# Substitutions in a minibinder against phosphoribosyl transferase

Target, phosphoribosyl transferase: MIKGLNWLSTLMELKVNSEKAAGVCVACLHPNAINGLCDACQHDLPVNHWSCKACALPLPWAANNHLCGQCLTDPPPFSRAVIPWRYQFPVDSIIGRYKYNRQRKFARPLIAGLGQQLETQLAAGHLPRPDLLIPAPMHPQRRRSRGFNQAQEIAEELGSRLGVPVASGLVRRTRKARSQRELNRDERLKNLQGLFQLQGKVPMKVAIVDDVVTTGATARTLAGLLAQHGARDIQIWALARTPG

Starting binder: SISKEMIRIFLKLFRDIYKNIGSSNIMKKILKKVIKDAEDLPDDKKFFEEVLEVHEENYGDMDEVFEFIESKIQ

Predicted structure:
Amino acid sequence: MIKGLNWLSTLMELKVNSEKAAGVCVACLHPNAINGLCDACQHDLPVNHWSCKACALPLPWAANNHLCGQCLTDPPPFSRAVIPWRYQFPVDSIIGRYKYNRQRKFARPLIAGLGQQLETQLAAGHLPRPDLLIPAPMHPQRRRSRGFNQAQEIAEELGSRLGVPVASGLVRRTRKARSQRELNRDERLKNLQGLFQLQGKVPMKVAIVDDVVTTGATARTLAGLLAQHGARDIQIWALARTPG
Amino acid sequence: SISKEMIRIFLKLFRDIYKNIGSSNIMKKILKKVIKDAEDLPDDKKFFEEVLEVHEENYGDMDEVFEFIESKIQ
């Protein structure tokens, strides 16, 4: 027996087992899941209760009006982020299936939850109403391989729900110049500065829409560009935020 | 070093699993299992450790993980 086959045998077994996961809840394995979750597990999704008031970075404790270390040290060019869920199991599974199955139904409960939170905060006067939703642009190579931009689809659903127009082609992501693993921190910042190009006028109040906010670097870079071109109130709306 | 052919096989299986499961955290656990199963293959193990490092450095962004793996086939 060739010893190099152990990891290959493991992956082949996991592939076969993963094919059996369709139709069951990813969290509890109960059959008859809709969009990857049964009703009970959908009720128990990891809500982003305690988070940075600027970038929504999850916090491990109850902290009202608290800023994370990054936002304290280097205030972002956006005023706030609304991100209802933490990017962890099972939310990461739901978002991953949405991206790879091209079926909006996998993200529908998450998008509805974001829409509800936005409606509540807008009605209460806690958020300014944006004039335009700006979906985060996708790298052209990734757009070609995936066949759609999930941020665009999320923005269109929110825009329809909230009565806010959605930008089409306002921001273009330029080609990826170099792998970020090759770059130190300063080089990464300069590499990001050239990543986006505006194709038109920017209103004073905008919301950038994305599926997941990880480090917040994309959000900061795009928001900085929008601020340089006239935006005065920039919000970030996304489904999920990674823990720091 | 691990051959490009073996990387292509890994990429196909790893991507197929992710398409079915969709969970970045489960893919991280799978990488840890694969690293353990590659204990007697230092070049393979080193490659999988790099994949895990990319996953951790990018906070579980699987697009970055797949782009890294694809870069090793070029």

None of these binders was made or tested; every structure and binding effect is a prediction.

## N25S/L41V/E57D/Y59F

In the starting binder, N25 hydrogen-bonds to target D92, L41 and E57 graze target W7 and R181, and Y59 rests on target T215. This variant's predicted binding is stronger than the starting design's, making it the reference. S25 keeps the D92 bonds, F59 extends to target T214 and T242, and binder A38 and D44 settle against W7. Broader packing may explain the gain, though no substitution is isolated.

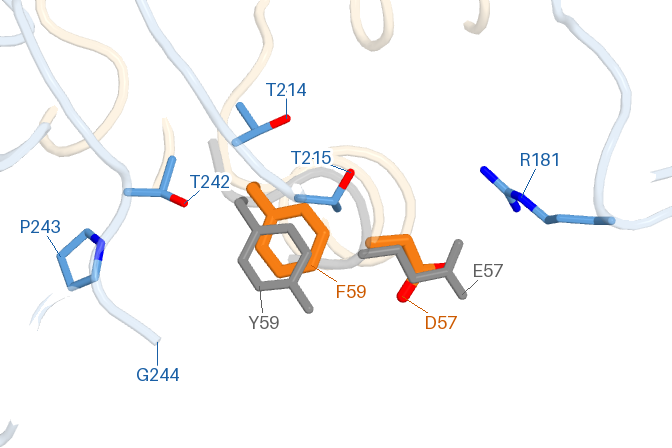
Y59F and E57D near target R181, T214, T215 and T242, with old side chains gray, new ones orange and target residues blue. These views use one predicted model apiece and draw its polar contacts as dashes; the description keeps to bonds found in a majority of the models.

## G22N/E67Y

Binder loop residue G22 skims target D92, S93, G96 and R97, while E67 forms a salt bridge with target R142. The computed result is a loss of binding relative to the reference, which stays. Y67 finds no steady partner, and neighbors of N22 lose backbone bonds to target R97 and N101. Either the missing charge or a disturbed loop could be responsible.

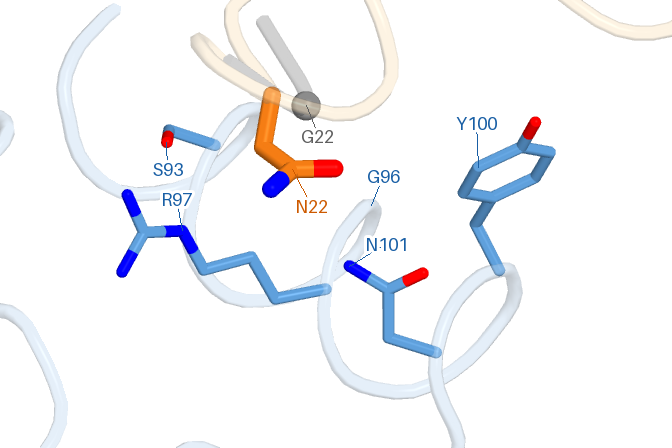
G22N beside target S93, G96, R97 and N101.

## G22Q/F48M

The same glycine changes along with binder F48, which lies against target W7. This variant should bind less avidly than the reference and is dropped. M48 retains W7 and Q22 bonds to target S93 and R97, but binder N20 and I21 lose their backbone bonds to R97. Glutamine may displace as much as it adds.

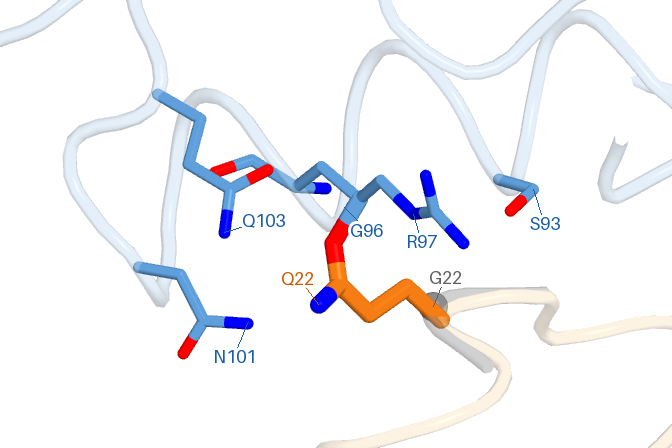
G22Q beside target S93, G96 and R97.

## G22Q/S24Y/N58E

Besides G22, this variant replaces binder S24, whose backbone bonds to target D92, and N58, which has no steady contact. With these substitutions, the binder is expected to underperform the reference, which stands. Y24 adds packing on D92, but binder K19 and I21 lose backbone bonds to target N101 and R97. Each replacement of G22 costs such bonds, suggesting that the loop needs glycine's small size or flexibility.

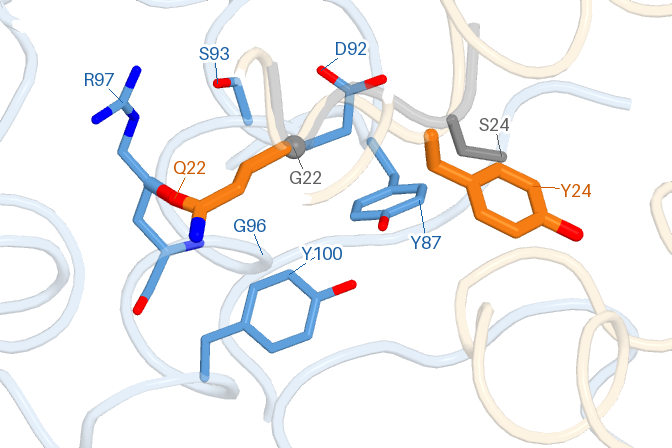
G22Q and S24Y near target Y87, D92, S93 and R97.

## F48D/E67K

Binder F48 covers target W7, and E67 pairs with target R142. Predicted binding is far weaker than the reference's, and neither substitution is kept. No reliable bound structure emerges. Plausibly, aspartate is poorly tolerated against the tryptophan ring and lysine repels the arginine.

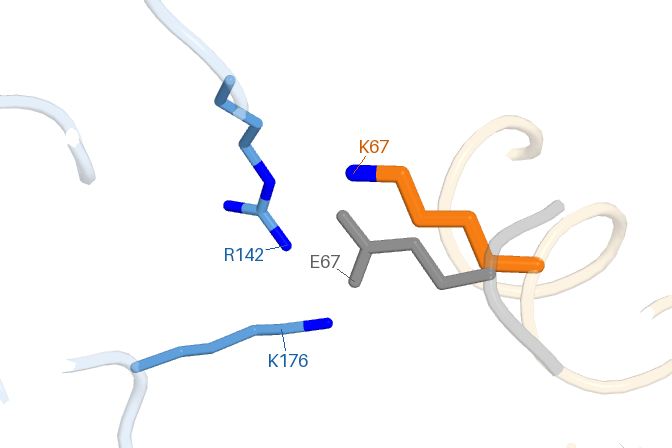
E67K near target R142 and K176, with the variant laid onto the earlier design's pose.

## M6N/I21W

In the binder's first helix, M6 touches target W7, while I21 lies on target S18 and bonds through its backbone to target S93 and R97. The modelled result is a gain in binding, giving a new reference. Binder N6 still touches W7, and W21 keeps the earlier contacts while reaching target A21 and V26. The larger ring probably covers nonpolar surface that isoleucine leaves open, though M6N may contribute.

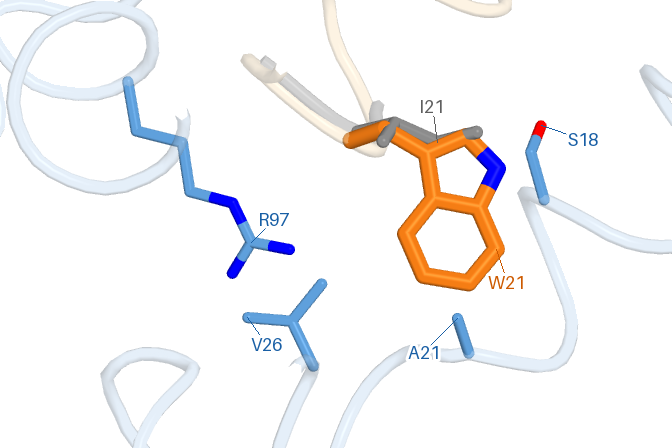
I21W among target S18, A21, V26 and R97.

## Y18F/V41E/D44T

Binder Y18 leans on target Y100, V41 brushes target L5, and D44 both packs against and hydrogen-bonds to target W7. This variant should bind less tightly than the reference and is set aside. F18 keeps Y100, and E41 bonds to target G4 and W7. However, T44 loses its hydrogen bond and binder F10 and A38 leave W7, so looser enclosure of that ring is a possible cause.

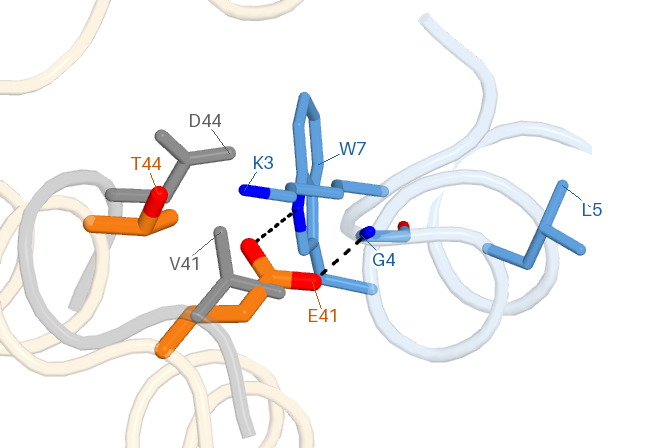
V41E and D44T near target G4, L5 and W7.

## S24P/E67D

Binder S24 makes a backbone bond to target D92, and E67 bridges to target R142. With this pair, the binder is predicted to fall far behind the reference, which is retained. D67 keeps the bridge, but P24, lacking an amide hydrogen, only packs on D92. Binder S23 also loses its bond to D92, and D63 its bridge to target K99. These polar losses might contribute.

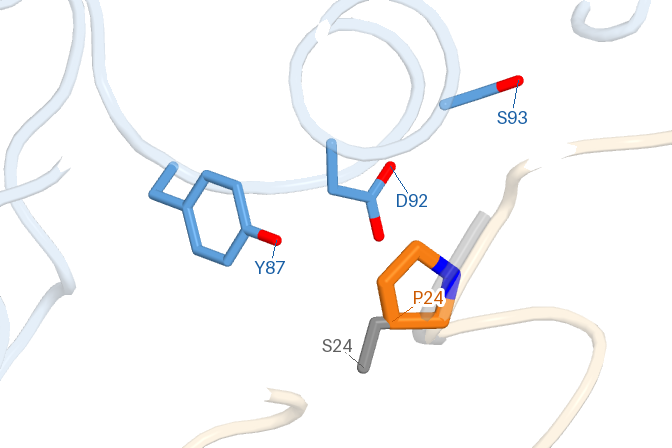
S24P beside target Y87, D92 and S93.

## N6A/I17L/F48L/E64R

Binder N6 and F48 contact target W7, I17 lies on target L14 and K15, and E64 pairs with target R142. Computed binding is far weaker than the reference's, so the variant is discarded. Its placement is too uncertain to read contacts from. Repulsion between R64 and R142 is plausible, as is poorer hydrophobic packing.

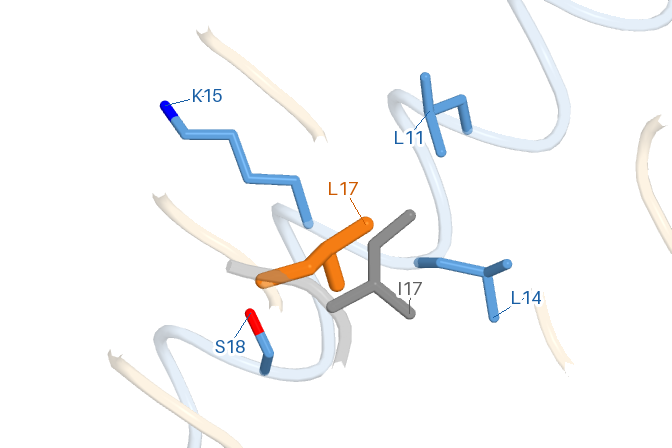
I17L among target L11, L14, K15 and S18.

## Y18F/S24P/E67D

Binder Y18 rests on target Y100, S24 bonds to target D92, and E67 pairs with target R142. The prediction is a gain in binding, and this variant becomes the reference. F18 stays on Y100, now joined by binder D63. P24 packs on D92, S23 keeps its bond there, and D67 bridges both R142 and target K176.

Only Y18F separates this variant from S24P/E67D, so removing the hydroxyl makes the difference in this background. The contacts do not fully explain so large a reversal, and Y18F brings no gain alongside V41E/D44T.

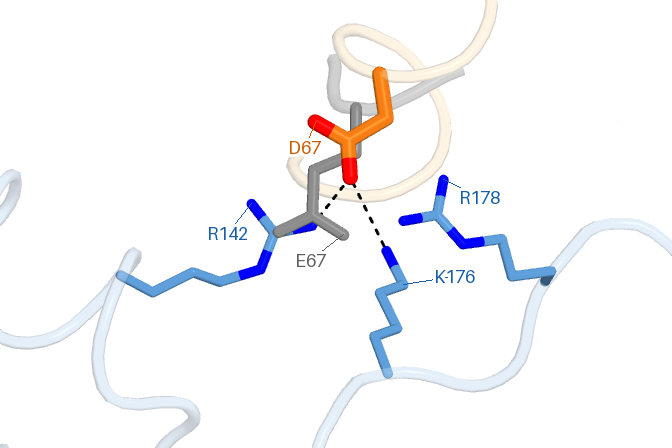
E67D near target R142, K176 and R178.

## N6D/D16L/D37N/V54A

Binder N6 touches target W7, D16 lies on target K15, and V54 grazes target R181. Binder D37 contacts target N6 and W7 and hydrogen-bonds to target T10. This variant should bind far less avidly than the reference and is not kept. N37 holds T10 but leaves W7, and A54 has no steady contact. These changes seem small for the loss, though L16 also removes a negative charge beside K15.

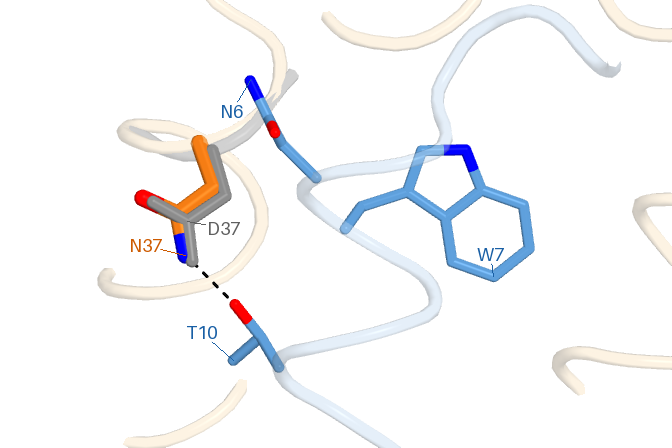
D37N beside target N6, W7 and T10.

## L13M/F59L/E64I/D67N

Binder L13 lies on target L11 and K15, and F59 on target T214 and T215. E64 skims target R142 and K176, which both pair with binder D67. With these substitutions, the binder is expected to trail the reference by a wide margin, so none carries forward. M13 adds target M12, but L59 hardly reaches the threonines, and I64 and N67 disengage. Losing both the ring and the salt bridges likely outweighs the addition.

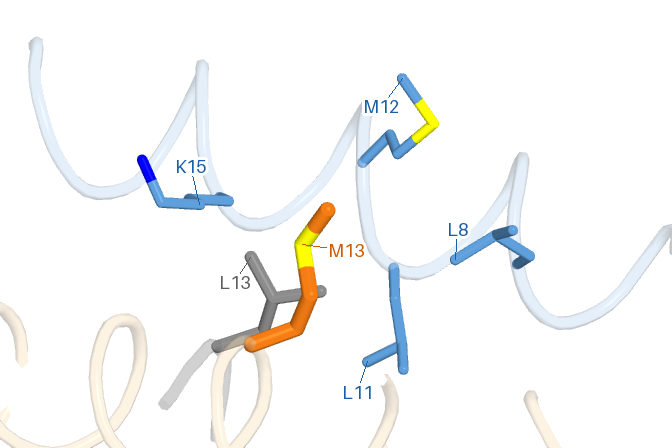
L13M among target L8, L11, M12 and K15.

## N6A/W21I/S23D/F59D

Binder N6 touches target W7, and W21 covers target S18, A21 and V26. Binder S23 contacts target F89, D92 and S93, while F59 sits on target T214 and T215. Modelled binding is far weaker, leaving the reference unchanged. The binder shifts position: I21 retains only S18, D59 loses contact, and D23 pairs with target R97. Removing aromatic anchors at separate sites probably destabilizes the original arrangement.

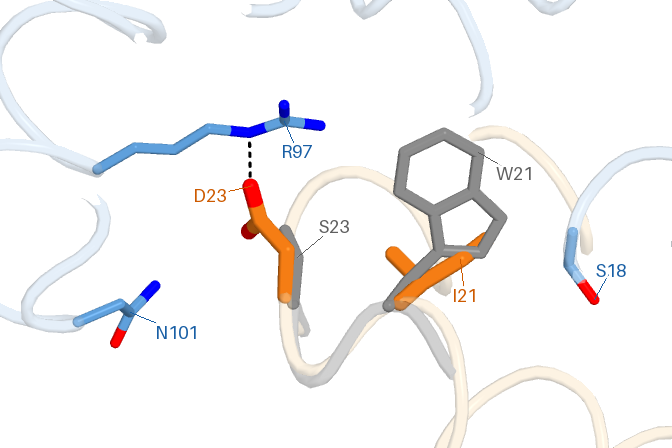
W21I and S23D near target S18, R97 and N101, with the old binder laid onto the new pose.

## D16R/I30V/D40H/D44T

Binder D16 lies on target K15, I30 on target L14, D40 brushes target M1, and D44 bonds to target W7. The predicted result is a large loss of binding, and the reference stays. No dependable complex is obtained. Arginine beside K15 may be repulsive, and D44T again appears in a losing variant, but neither is isolated.

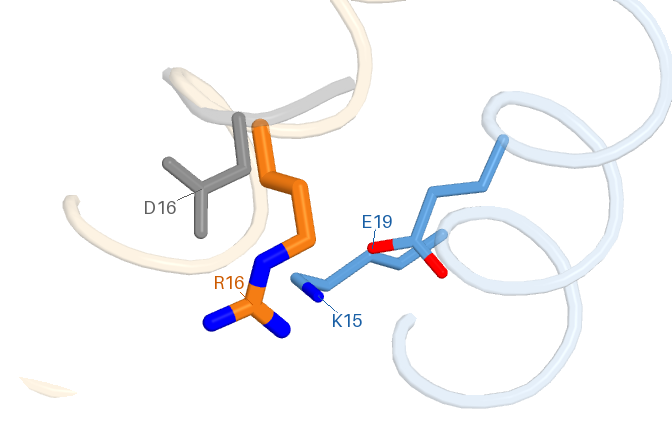
D16R near target K15 and E19, with the variant laid onto the earlier design's pose.

## F59Y/E64W

Binder F59 rests on target T214 and T215, while E64 only skims target R142 and K176. This variant should bind more avidly than the reference and replaces it. The restored Y59 also reaches target T242, and W64 lies along the target loop of K176, A177, R178 and S179. Binder N58 gains hydrogen bonds to S179 and the backbone of target Q180. The tryptophan's broad contact is a likely contributor, although it is never tried without F59Y.

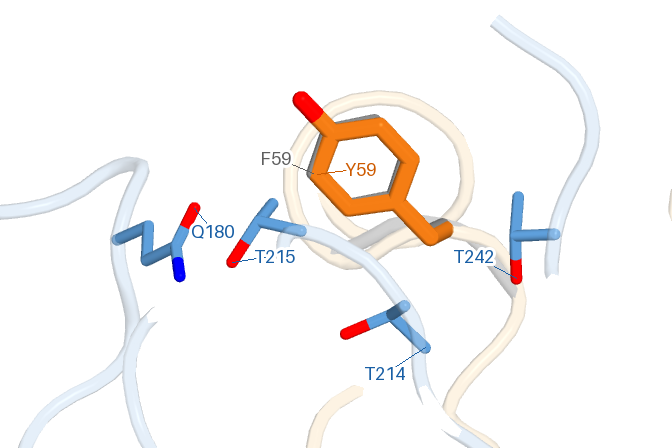
F59Y near target Q180, T214, T215 and T242.

## D44E/D57N

Binder D44 bonds to and packs against target W7, and D57 lies on target R181. With this pair, the binder is predicted to underperform the reference badly, and both substitutions are dropped. The new residues keep those contacts, though binder A38 leaves W7. The contacts explain little; side-chain length at 44 or negative charge near R181 may matter.

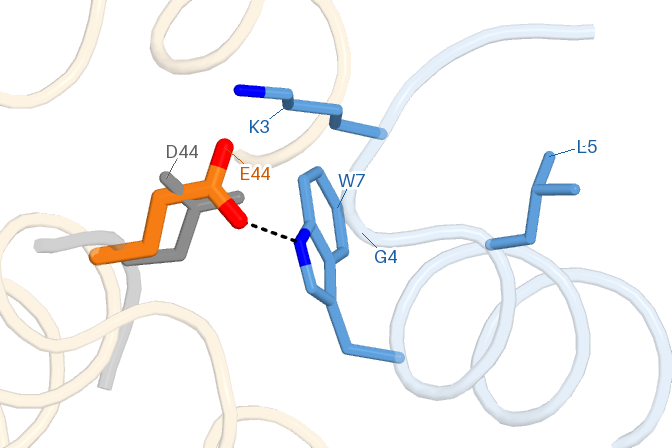
D44E near target G4, L5 and W7.

## I26W/D63V

Binder I26 touches target F89, while D63 packs on target Y100 and forms salt bridges with target R142 and R146. Computed binding is far weaker than that of the reference, which stands. W26 still touches F89. V63 packs against the arginines but cannot balance their charge, a likely cost, and binder N58 loses its bonds to target S179 and Q180.

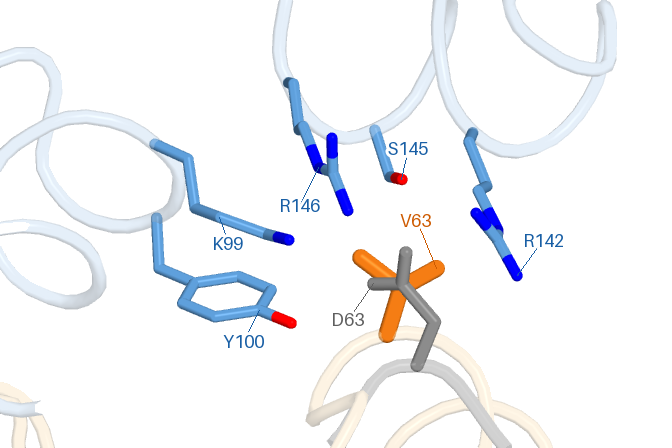
D63V among target K99, Y100, R142 and R146.

## What the target wants from a binder

The best design is the F59Y/E64W variant, predicted to bind far better than the start: SISKENIRIFLKLFRDIFKNWGSPSIMKKILKKVIKDAEDVPDDKKFFEEVLEVHEDNYGDMDWVFDFIESKIQ

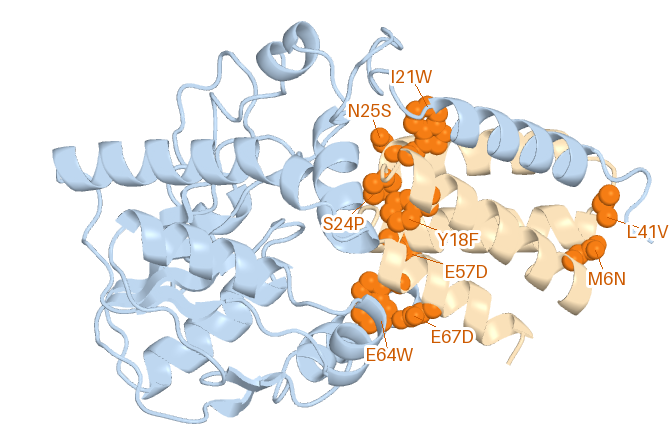
The whole final complex, with the target pale blue, the binder pale orange and side chains that differ from the start as orange spheres.

This design carries M6N/Y18F/I21W/S24P/N25S/L41V/E57D/E64W/E67D, with position 59 back at tyrosine. Because substitutions come in groups, most preferences below are inferred.

The predictions favor nonpolar cover for target W7, L11 and L14, supplied by binder F10, L13, I17, I30 and F48, with aspartates at 37 and 44 providing hydrogen bonds. They also favor aromatic rings on the binder: tryptophan at 21 over target A21 and V26, tyrosine or phenylalanine at 59 on target T214 and T215, and tryptophan at 64 along target K176 to S179. Against target Y100, phenylalanine at 18 is preferred when S24P/E67D is present.

Target R142, R146 and K176 favor acidic partners at binder positions 63 and 67. Glycine at 22 appears to preserve neighboring backbone bonds to the target, while serines at 23 and 25 engage target D92.

The predictions argue against enlarging binder G22, shrinking the rings at 21, 48 or 59, altering D44, and removing or reversing negative charge opposite the target's lysines and arginines.